Minibinder variants against the phosphocarrier protein HPr

The starting design was a 77-residue helical minibinder that lay with its first and third helices against the phosphocarrier protein HPr. All structures and binding outcomes described here were computed, not measured.

Target sequence: MTVTTMADGGEIGMQDAMGHALLTNAVGLHARPSVKLTQLAKRFASTVEIAIAADGPWTDAKSPVKIMRVKAAKGETLYVRANGPDAAEAVRALADLVNRKFDEE

Starting design: SERERVFAALESFFEQFLEARQEGDYDRAKKLHRRFRRLLNAYDGEVPDEIKNIARYMKEMAREIEEMEAEAGGESQ

Structure prediction before any mutation:
Amino acid sequence: MTVTTMADGGEIGMQDAMGHALLTNAVGLHARPSVKLTQLAKRFASTVEIAIAADGPWTDAKSPVKIMRVKAAKGETLYVRANGPDAAEAVRALADLVNRKFDEE
Amino acid sequence: SERERVFAALESFFEQFLEARQEGDYDRAKKLHRRFRRLLNAYDGEVPDEIKNIARYMKEMAREIEEMEAEAGGESQ
């Protein structure tokens, strides 16, 4: 919506991206997985947010405390969205981390 | 409010702890963990579950830091 004037492509364009992944690790989005997710999200210039429902509410993925408050559990779908120059890469990376069970199982 | 200010400070100590640990600055990480615990212990109100979980996590990470330091010393074959 607010980015129509910047749709030139290349790295000067802002992109929107969304994806999702099923939480299959035993503890879900507990403290350690939440920290890993946050630290990965901070590597991207884009804004990155998560939710446990497709329509939100959306939570800043770069805030470990806010992520922990979501209390997403095993069996829930974690929705990820991003906006910025590396948004697609951010969504893919976070979904991949979830699919790898946060490298903890 | 005082509650909001205390929890913001605890979150800040936690963020700095994560940065210090990632940089391998384990002395700073341990110092930040102590500051976190001191502030939390001084708070005389209801503590949200997420703050309790952070405290447990930081304690676990402090133990892992000690294990990593011992293993790094043994890696010098």
């Amino acid at each position: 919506m607010t980015v129509t004037t910047m749709a030139d492509g290349g790295e000067i364009g802002m992109q929107d991206a969304m994806g999702h992944a099923l939480l299959t690790n035993a503890v879900g989005l507990h403290a350690r997985p939440s920290v890993k997710l946050t630290q990965l999200a901070k590597r991207f210039a884009s804004t990155v947010e998560i939710a446990i429902a497709a329509d939100g509410p959306w939570t800043d993925a770069k805030s470990p405390v806010k992520i922990m408050r979501v209390k997403a559990a095993k069996g829930e779908t974690l929705y990820v969205r991003a906006n910025g120059p590396d948004a697609a890469e951010a969504v893919r990376a976070l979904a991949d981390l979830v699919n790898r069970k946060f490298d903890e199982e | 409010s005082e509650r909001e200010r205390v929890f913001a400070a605890l979150e800040s100590f936690f963020e700095q702890f994560l940065e210090a640990r990632q940089e391998g600055d384990y002395d700073r990480a341990k110092k930040l963990h102590r500051r976190f615990r001191r502030l939390l212990n001084a708070y005389d109100g209801e503590v949200p579950d997420e703050i309790k979980n952070i405290a447990r996590y930081m304690k676990e990470m402090a133990r892992e830091i000690e294990e990593m330091e011992a293993e790094a010393g043994g890696e010098s074959q």

On the binder's helix 1, Glu11, Phe14, Glu15 and Leu18 covered a nonpolar patch formed by target Val35, Pro64 and Val65. On helix 3, Ile54 rested on target Met68, and Tyr57 on target Ala31, Arg32 and Val35. Salt bridges linked binder Glu11 and Glu50 to target Arg69, and binder Glu64 to target Arg32. Each round made substitutions in the parent sequence, meaning the best binder so far, and was compared with it.

Round 1 tried E11W, replacing a glutamate that lay against target Val65 and paired with Arg69. The variant was predicted to bind much more weakly. It could not be placed reliably on the target, but a lost charge pair and a bulky indole were plausible causes.

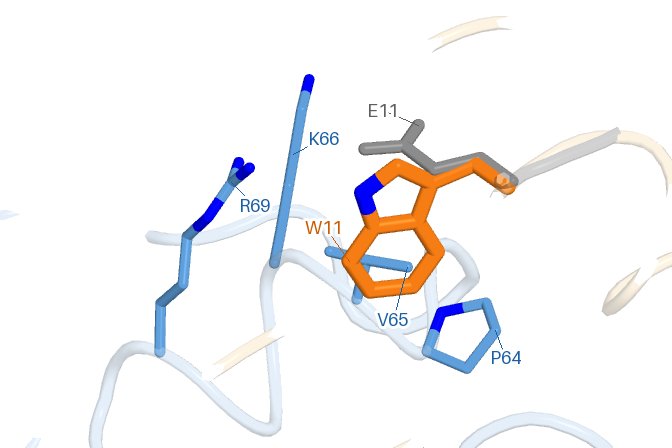
E11W overlaid on the parent pose near target Val65 and Arg69, with the old side chain gray, the new one orange and target residues blue. In every panel, a dashed line is a polar contact in that particular model; the text goes by what most predictions agree on, which may be fewer bonds.

Round 2, E11R/N53M, changed the same glutamate along with Asn53 on helix 3, which grazed target His30, Ala31 and Met68. It scored below the parent sequence and gave no dependable pose. Arg11 may have repelled target Arg69, though the two substitutions were not separated.

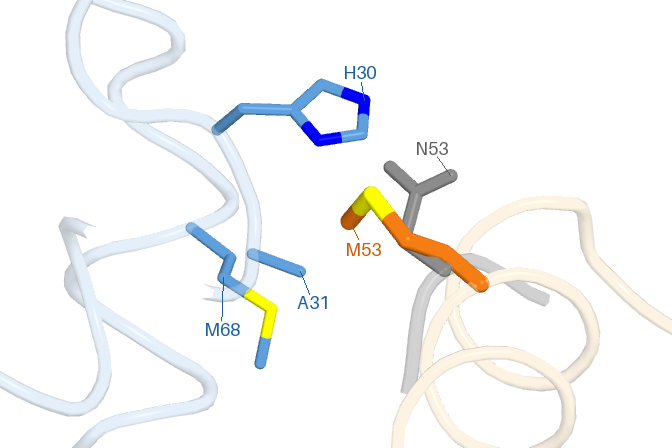
N53M beside target His30, Ala31 and Met68.

In round 3, E50A/E64I removed the helix 3 glutamates that paired with target Arg69 and Arg32, respectively. This was expected to reduce affinity. The binding geometry was uncertain, but neither nonpolar replacement could have kept a salt bridge.

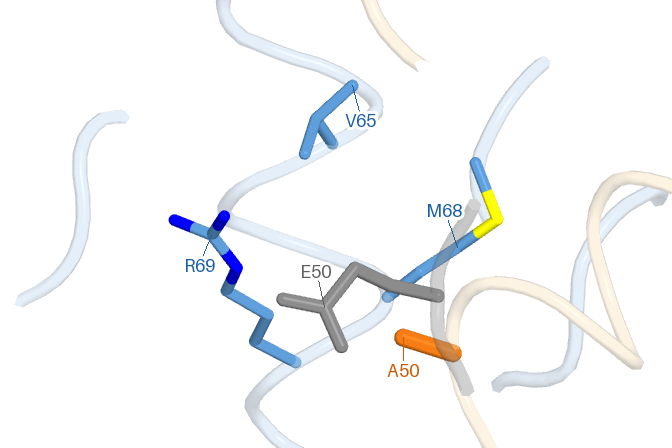
E50A with target Val65, Met68 and Arg69.

Round 4 returned to the glutamate beside target Val65 and Arg69 with E11F. Predicted binding was weaker, with no well-defined pose. A ring smaller than tryptophan's also fell short, suggesting that the carboxylate itself mattered.

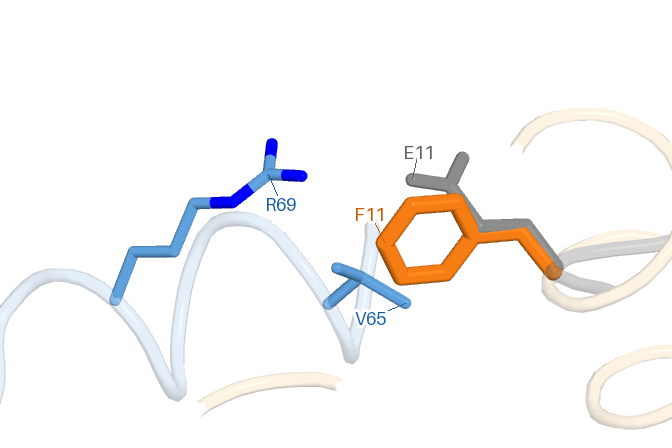
E11F laid onto the parent pose by target Val65 and Arg69.

Round 5 combined E19A/E50Y. Glu19 on helix 1 had no lasting target contact, while Glu50 paired with target Arg69. The variant scored above the parent sequence, and both substitutions were carried forward. Ala19 stayed out of the interface and Tyr50 lay against target Arg69. An aromatic ring can offer arginine a broad surface, making Tyr50 the likelier contributor, although this round did not isolate it.

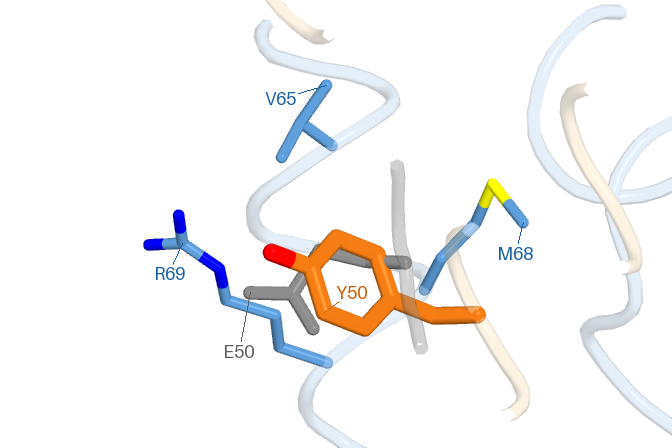
E50Y near target Val65, Met68 and Arg69.

Round 6 made I54H, where the helix 3 isoleucine rested on target Met68. A large drop in affinity was predicted, and no trustworthy pose emerged. The polar imidazole was probably a poor partner for methionine compared with a branched hydrocarbon.

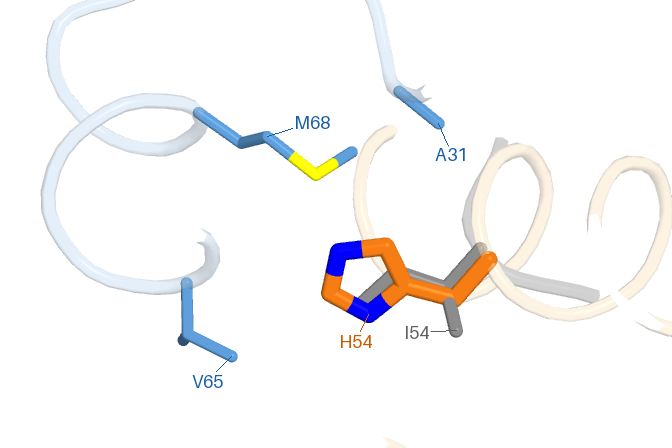
I54H on the parent pose, with target Ala31, Val65 and Met68.

Round 7 applied Y57W to the helix 3 tyrosine covering target Ala31, Arg32 and Val35. It scored far below the parent sequence. Without a reliable structure the reason remained a guess, but the larger indole may not have fitted the space.

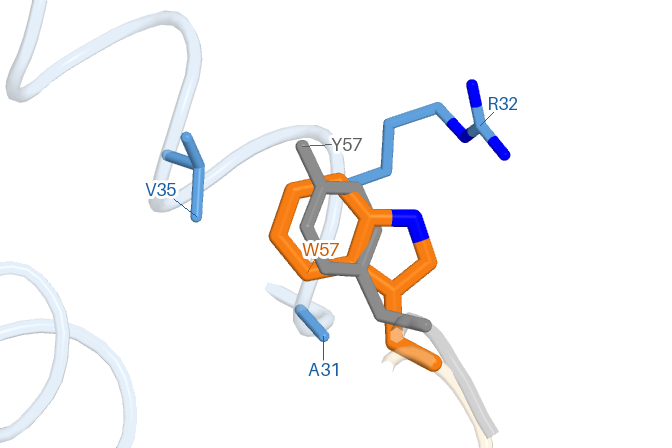
Y57W beside target Ala31, Arg32 and Val35.

Round 8 tested E15R/Y50F. In the parent sequence, Glu15 only brushed target Ser63, Pro64 and Val65, and Tyr50 leaned on target Arg69. The variant was predicted to bind more weakly. Arg15 remained marginal, while Phe50 contacted target Val65, Met68 and Arg69, so the contacts did not explain the decline. Either the charge reversal or the missing hydroxyl could have been responsible.

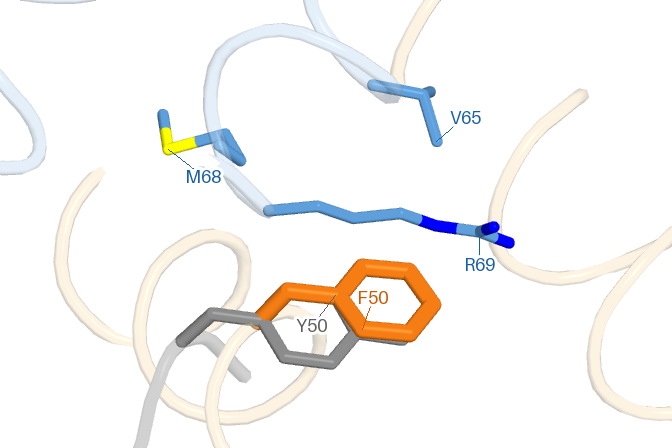
Y50F with target Val65, Met68 and Arg69.

In round 9, E60R replaced a helix 3 glutamate that formed a salt bridge with target Arg32 in the parent model. The substitution was expected to reduce affinity. Arg60 sat close to that same arginine, presumably turning attraction into repulsion.

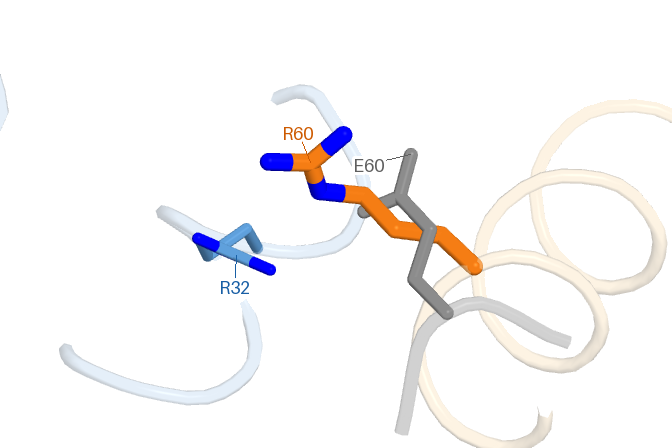
E60R next to target Arg32.

Round 10, E11Q/N53I, altered the glutamate at target Val65 and Arg69 and the asparagine skimming target His30, Ala31 and Met68. It scored below the parent sequence, and its placement was unresolved. Glutamine keeps roughly the shape of glutamate without its charge, which again pointed to the salt bridge, although Ile53 might have shared the cost.

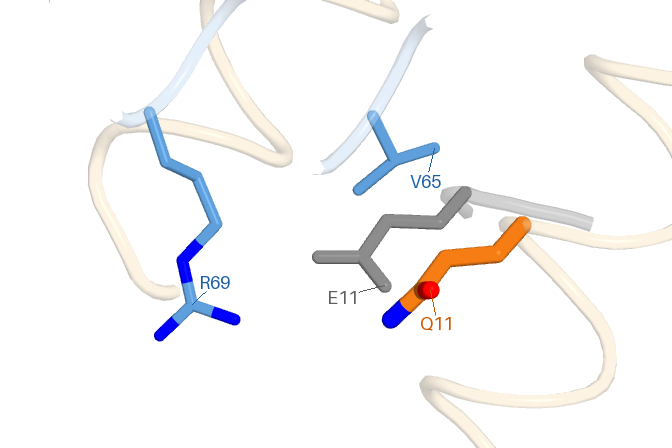
E11Q near target Val65 and Arg69.

Round 11 made M61V at a helix 3 methionine with no persistent target contact. The variant was predicted to bind much more tightly and became the parent sequence. Val61 only grazed target Arg32, too little to explain such a gain. Perhaps the shorter side chain let that arginine or the neighbouring binder residues settle more favorably.

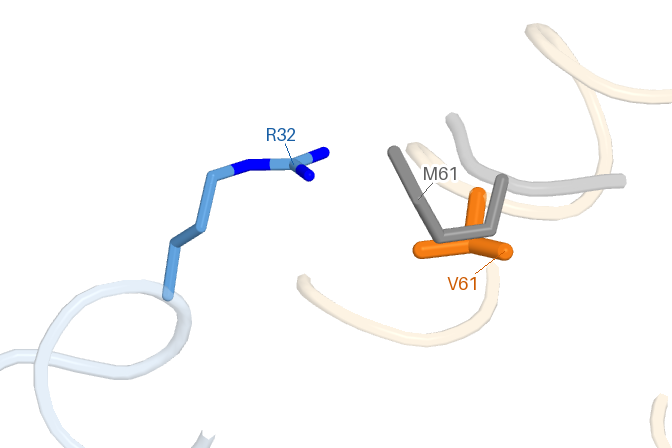
M61V beside target Arg32.

Round 12, Y50E, restored the starting residue where Tyr50 now contacted target Val65, Met68 and Arg69 and hydrogen-bonded to that arginine. Predicted binding weakened. Glu50 made only faint contact with target Met68 and Arg69, supporting the view that tyrosine's ring and hydroxyl were worth more here than a negative charge.

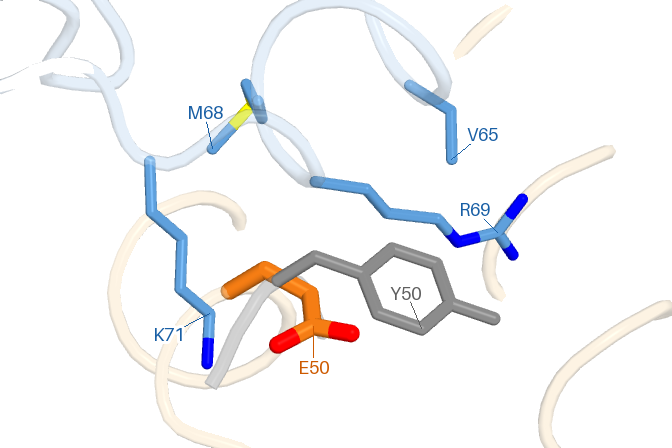
Y50E with target Val65, Met68, Arg69 and Lys71.

Round 13 tried N53T alone, at the asparagine that lightly touched target His30, Ala31 and Met68. It was expected to enhance affinity and was kept. Thr53 settled against target Ala31, while binder Tyr50 lost its packing with target Met68. Threonine's methyl group probably suited the small nonpolar surface of the alanine.

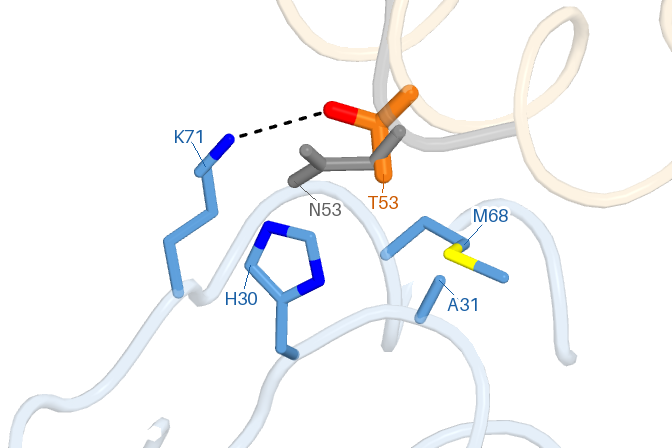
N53T among target His30, Ala31, Met68 and Lys71.

Round 14 introduced F14V/E15I on helix 1, where Phe14 spanned target Pro64, Val65 and Met68, and Glu15 now rested on target Val65. The pair scored far below the parent sequence and yielded no credible pose. Valine was probably too short to cover the patch as the ring had, though an effect of Ile15 could not be excluded.

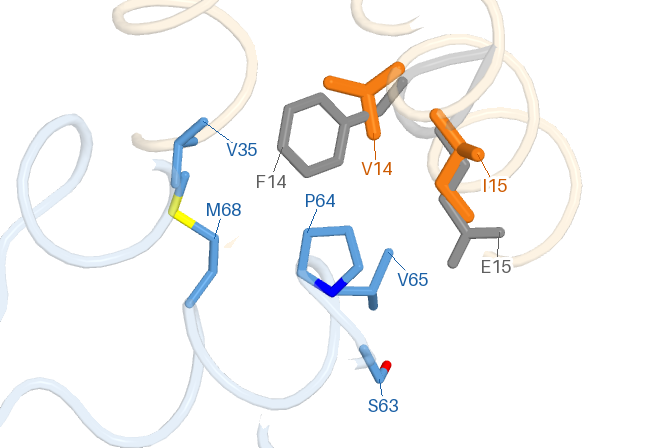
F14V/E15I overlaid on the parent pose near target Pro64, Val65 and Met68.

In round 15, E11K/E15L replaced two glutamates bordering target Val65, the first also paired with target Arg69. Much weaker binding was predicted, and the complex was poorly defined. Lysine would have brought a positive charge toward the arginine, a likely penalty, while leucine's share was unknown.

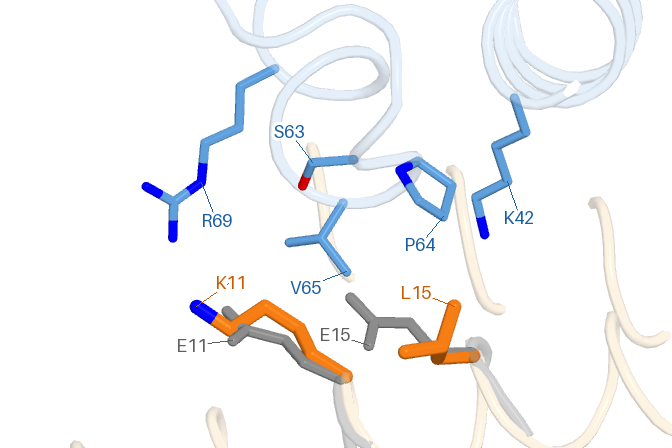
E11K/E15L on the parent pose, with target Pro64, Val65 and Arg69.

Round 16 combined E11F/R56L. Glu11 still engaged target Val65 and Arg69, and Arg56 on helix 3 just reached target His30. The substitutions were expected to reduce affinity sharply, and no reliable pose was found. The direction matched E11F alone, but the parent sequence had since changed, so the larger drop could not be assigned to Leu56.

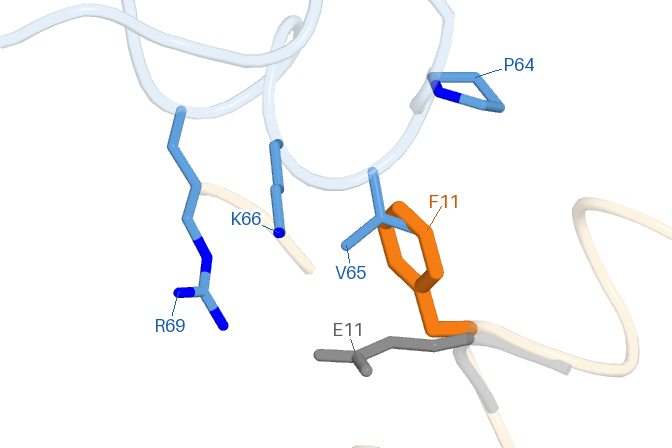
E11F laid onto the parent pose by target Pro64, Val65, Lys66 and Arg69.

Round 17 made Y50D at the tyrosine that contacted target Val65 and Arg69 and hydrogen-bonded to the latter. The variant scored far below the parent sequence. Asp50 touched target Arg69 and formed a salt bridge with it, but did not reach Val65. Binder Glu15 and Thr53 also lost their packing with target Val65 and Ala31, and binder Asp49 its salt bridge with target Lys71. The short acid seemed to gain its charge pair at the expense of the wider fit.

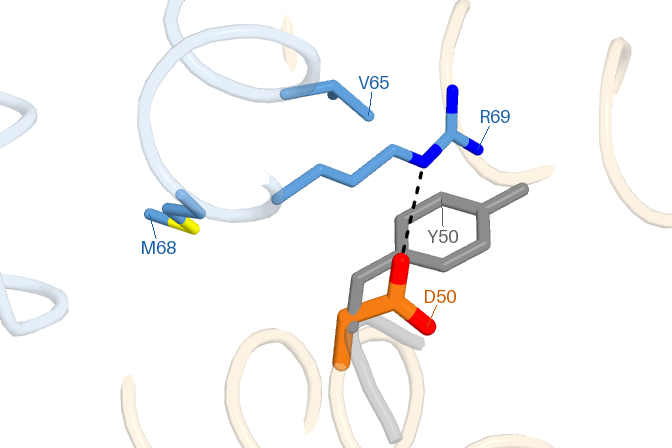
Y50D beside target Val65, Met68 and Arg69.

Round 18 tested E2A/R56E. Glu2 on helix 1 had no regular target contact, and Arg56 skimmed target His30. The variant scored about level with the parent sequence, which was retained. Neither new residue engaged the target consistently, suggesting that both positions were peripheral.

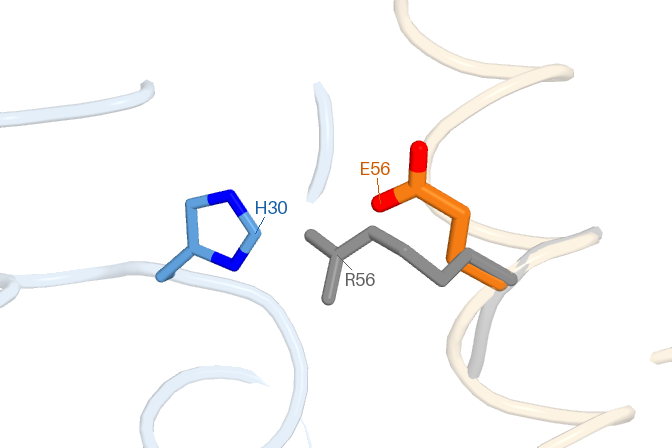
R56E near target His30.

Round 19, E11W/F14I, changed the glutamate at target Val65 and Arg69 and the phenylalanine over target Pro64, Val65 and Met68. It was predicted to bind far more weakly and could not be positioned with confidence. Losing both the salt bridge and the ring's packing probably loosened helix 1 from the target.

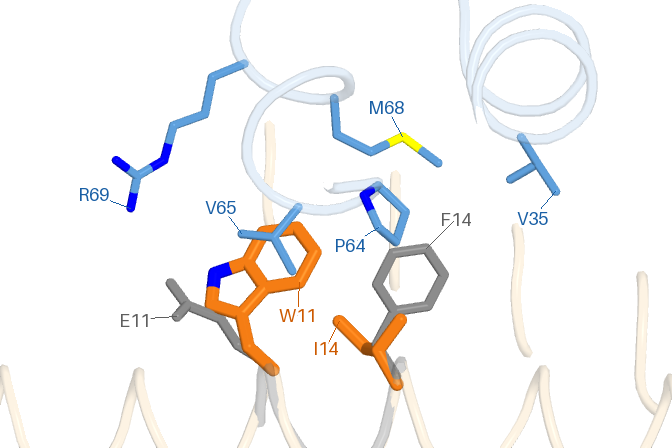
E11W/F14I overlaid on the parent pose with target Pro64, Val65, Met68 and Arg69.

The best design overall carried E19A/E50Y/N53T/M61V. It scored far above the starting design, and its interface was modelled with confidence.

Final design: SERERVFAALESFFEQFLAARQEGDYDRAKKLHRRFRRLLNAYDGEVPDYIKTIARYMKEVAREIEEMEAEAGGESQ

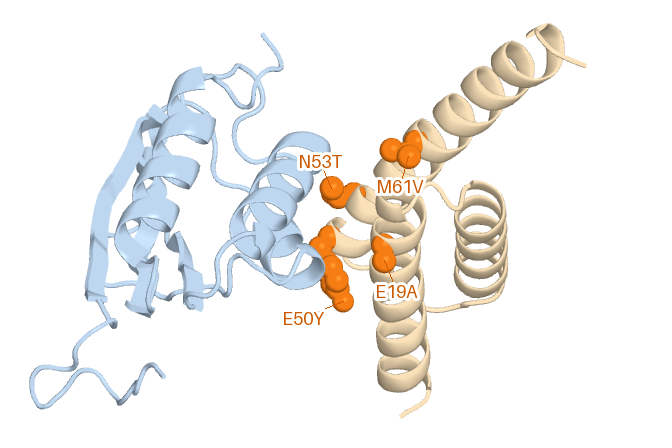
The final complex, with the target pale blue, the binder pale orange and side chains that differ from the start as orange spheres.

Against HPr, the predictions favored a nonpolar centre flanked by acids. The centre used binder Phe14 over target Pro64, Val65 and Met68, Leu18 on target Val35 and Pro64, Ile54 on target Met68, and Tyr57 across target Ala31, Arg32 and Val35. Around it, binder Glu11 paired with target Arg69, Asp49 with target Lys71, and Glu60 and Glu64 with target Arg32. Binder Arg21 also lay near target Arg32, a possible repulsion that went untested.

The predictions preferred tyrosine to either acid at binder position 50, despite the nearby target arginine, along with threonine over asparagine at 53 and valine over methionine at 61. They disfavored every variant that replaced Glu11, as well as histidine at 54, tryptophan at 57 and a positive charge at 60. Smaller aliphatic residues at 14 were disfavored too, although these were seen only alongside other substitutions.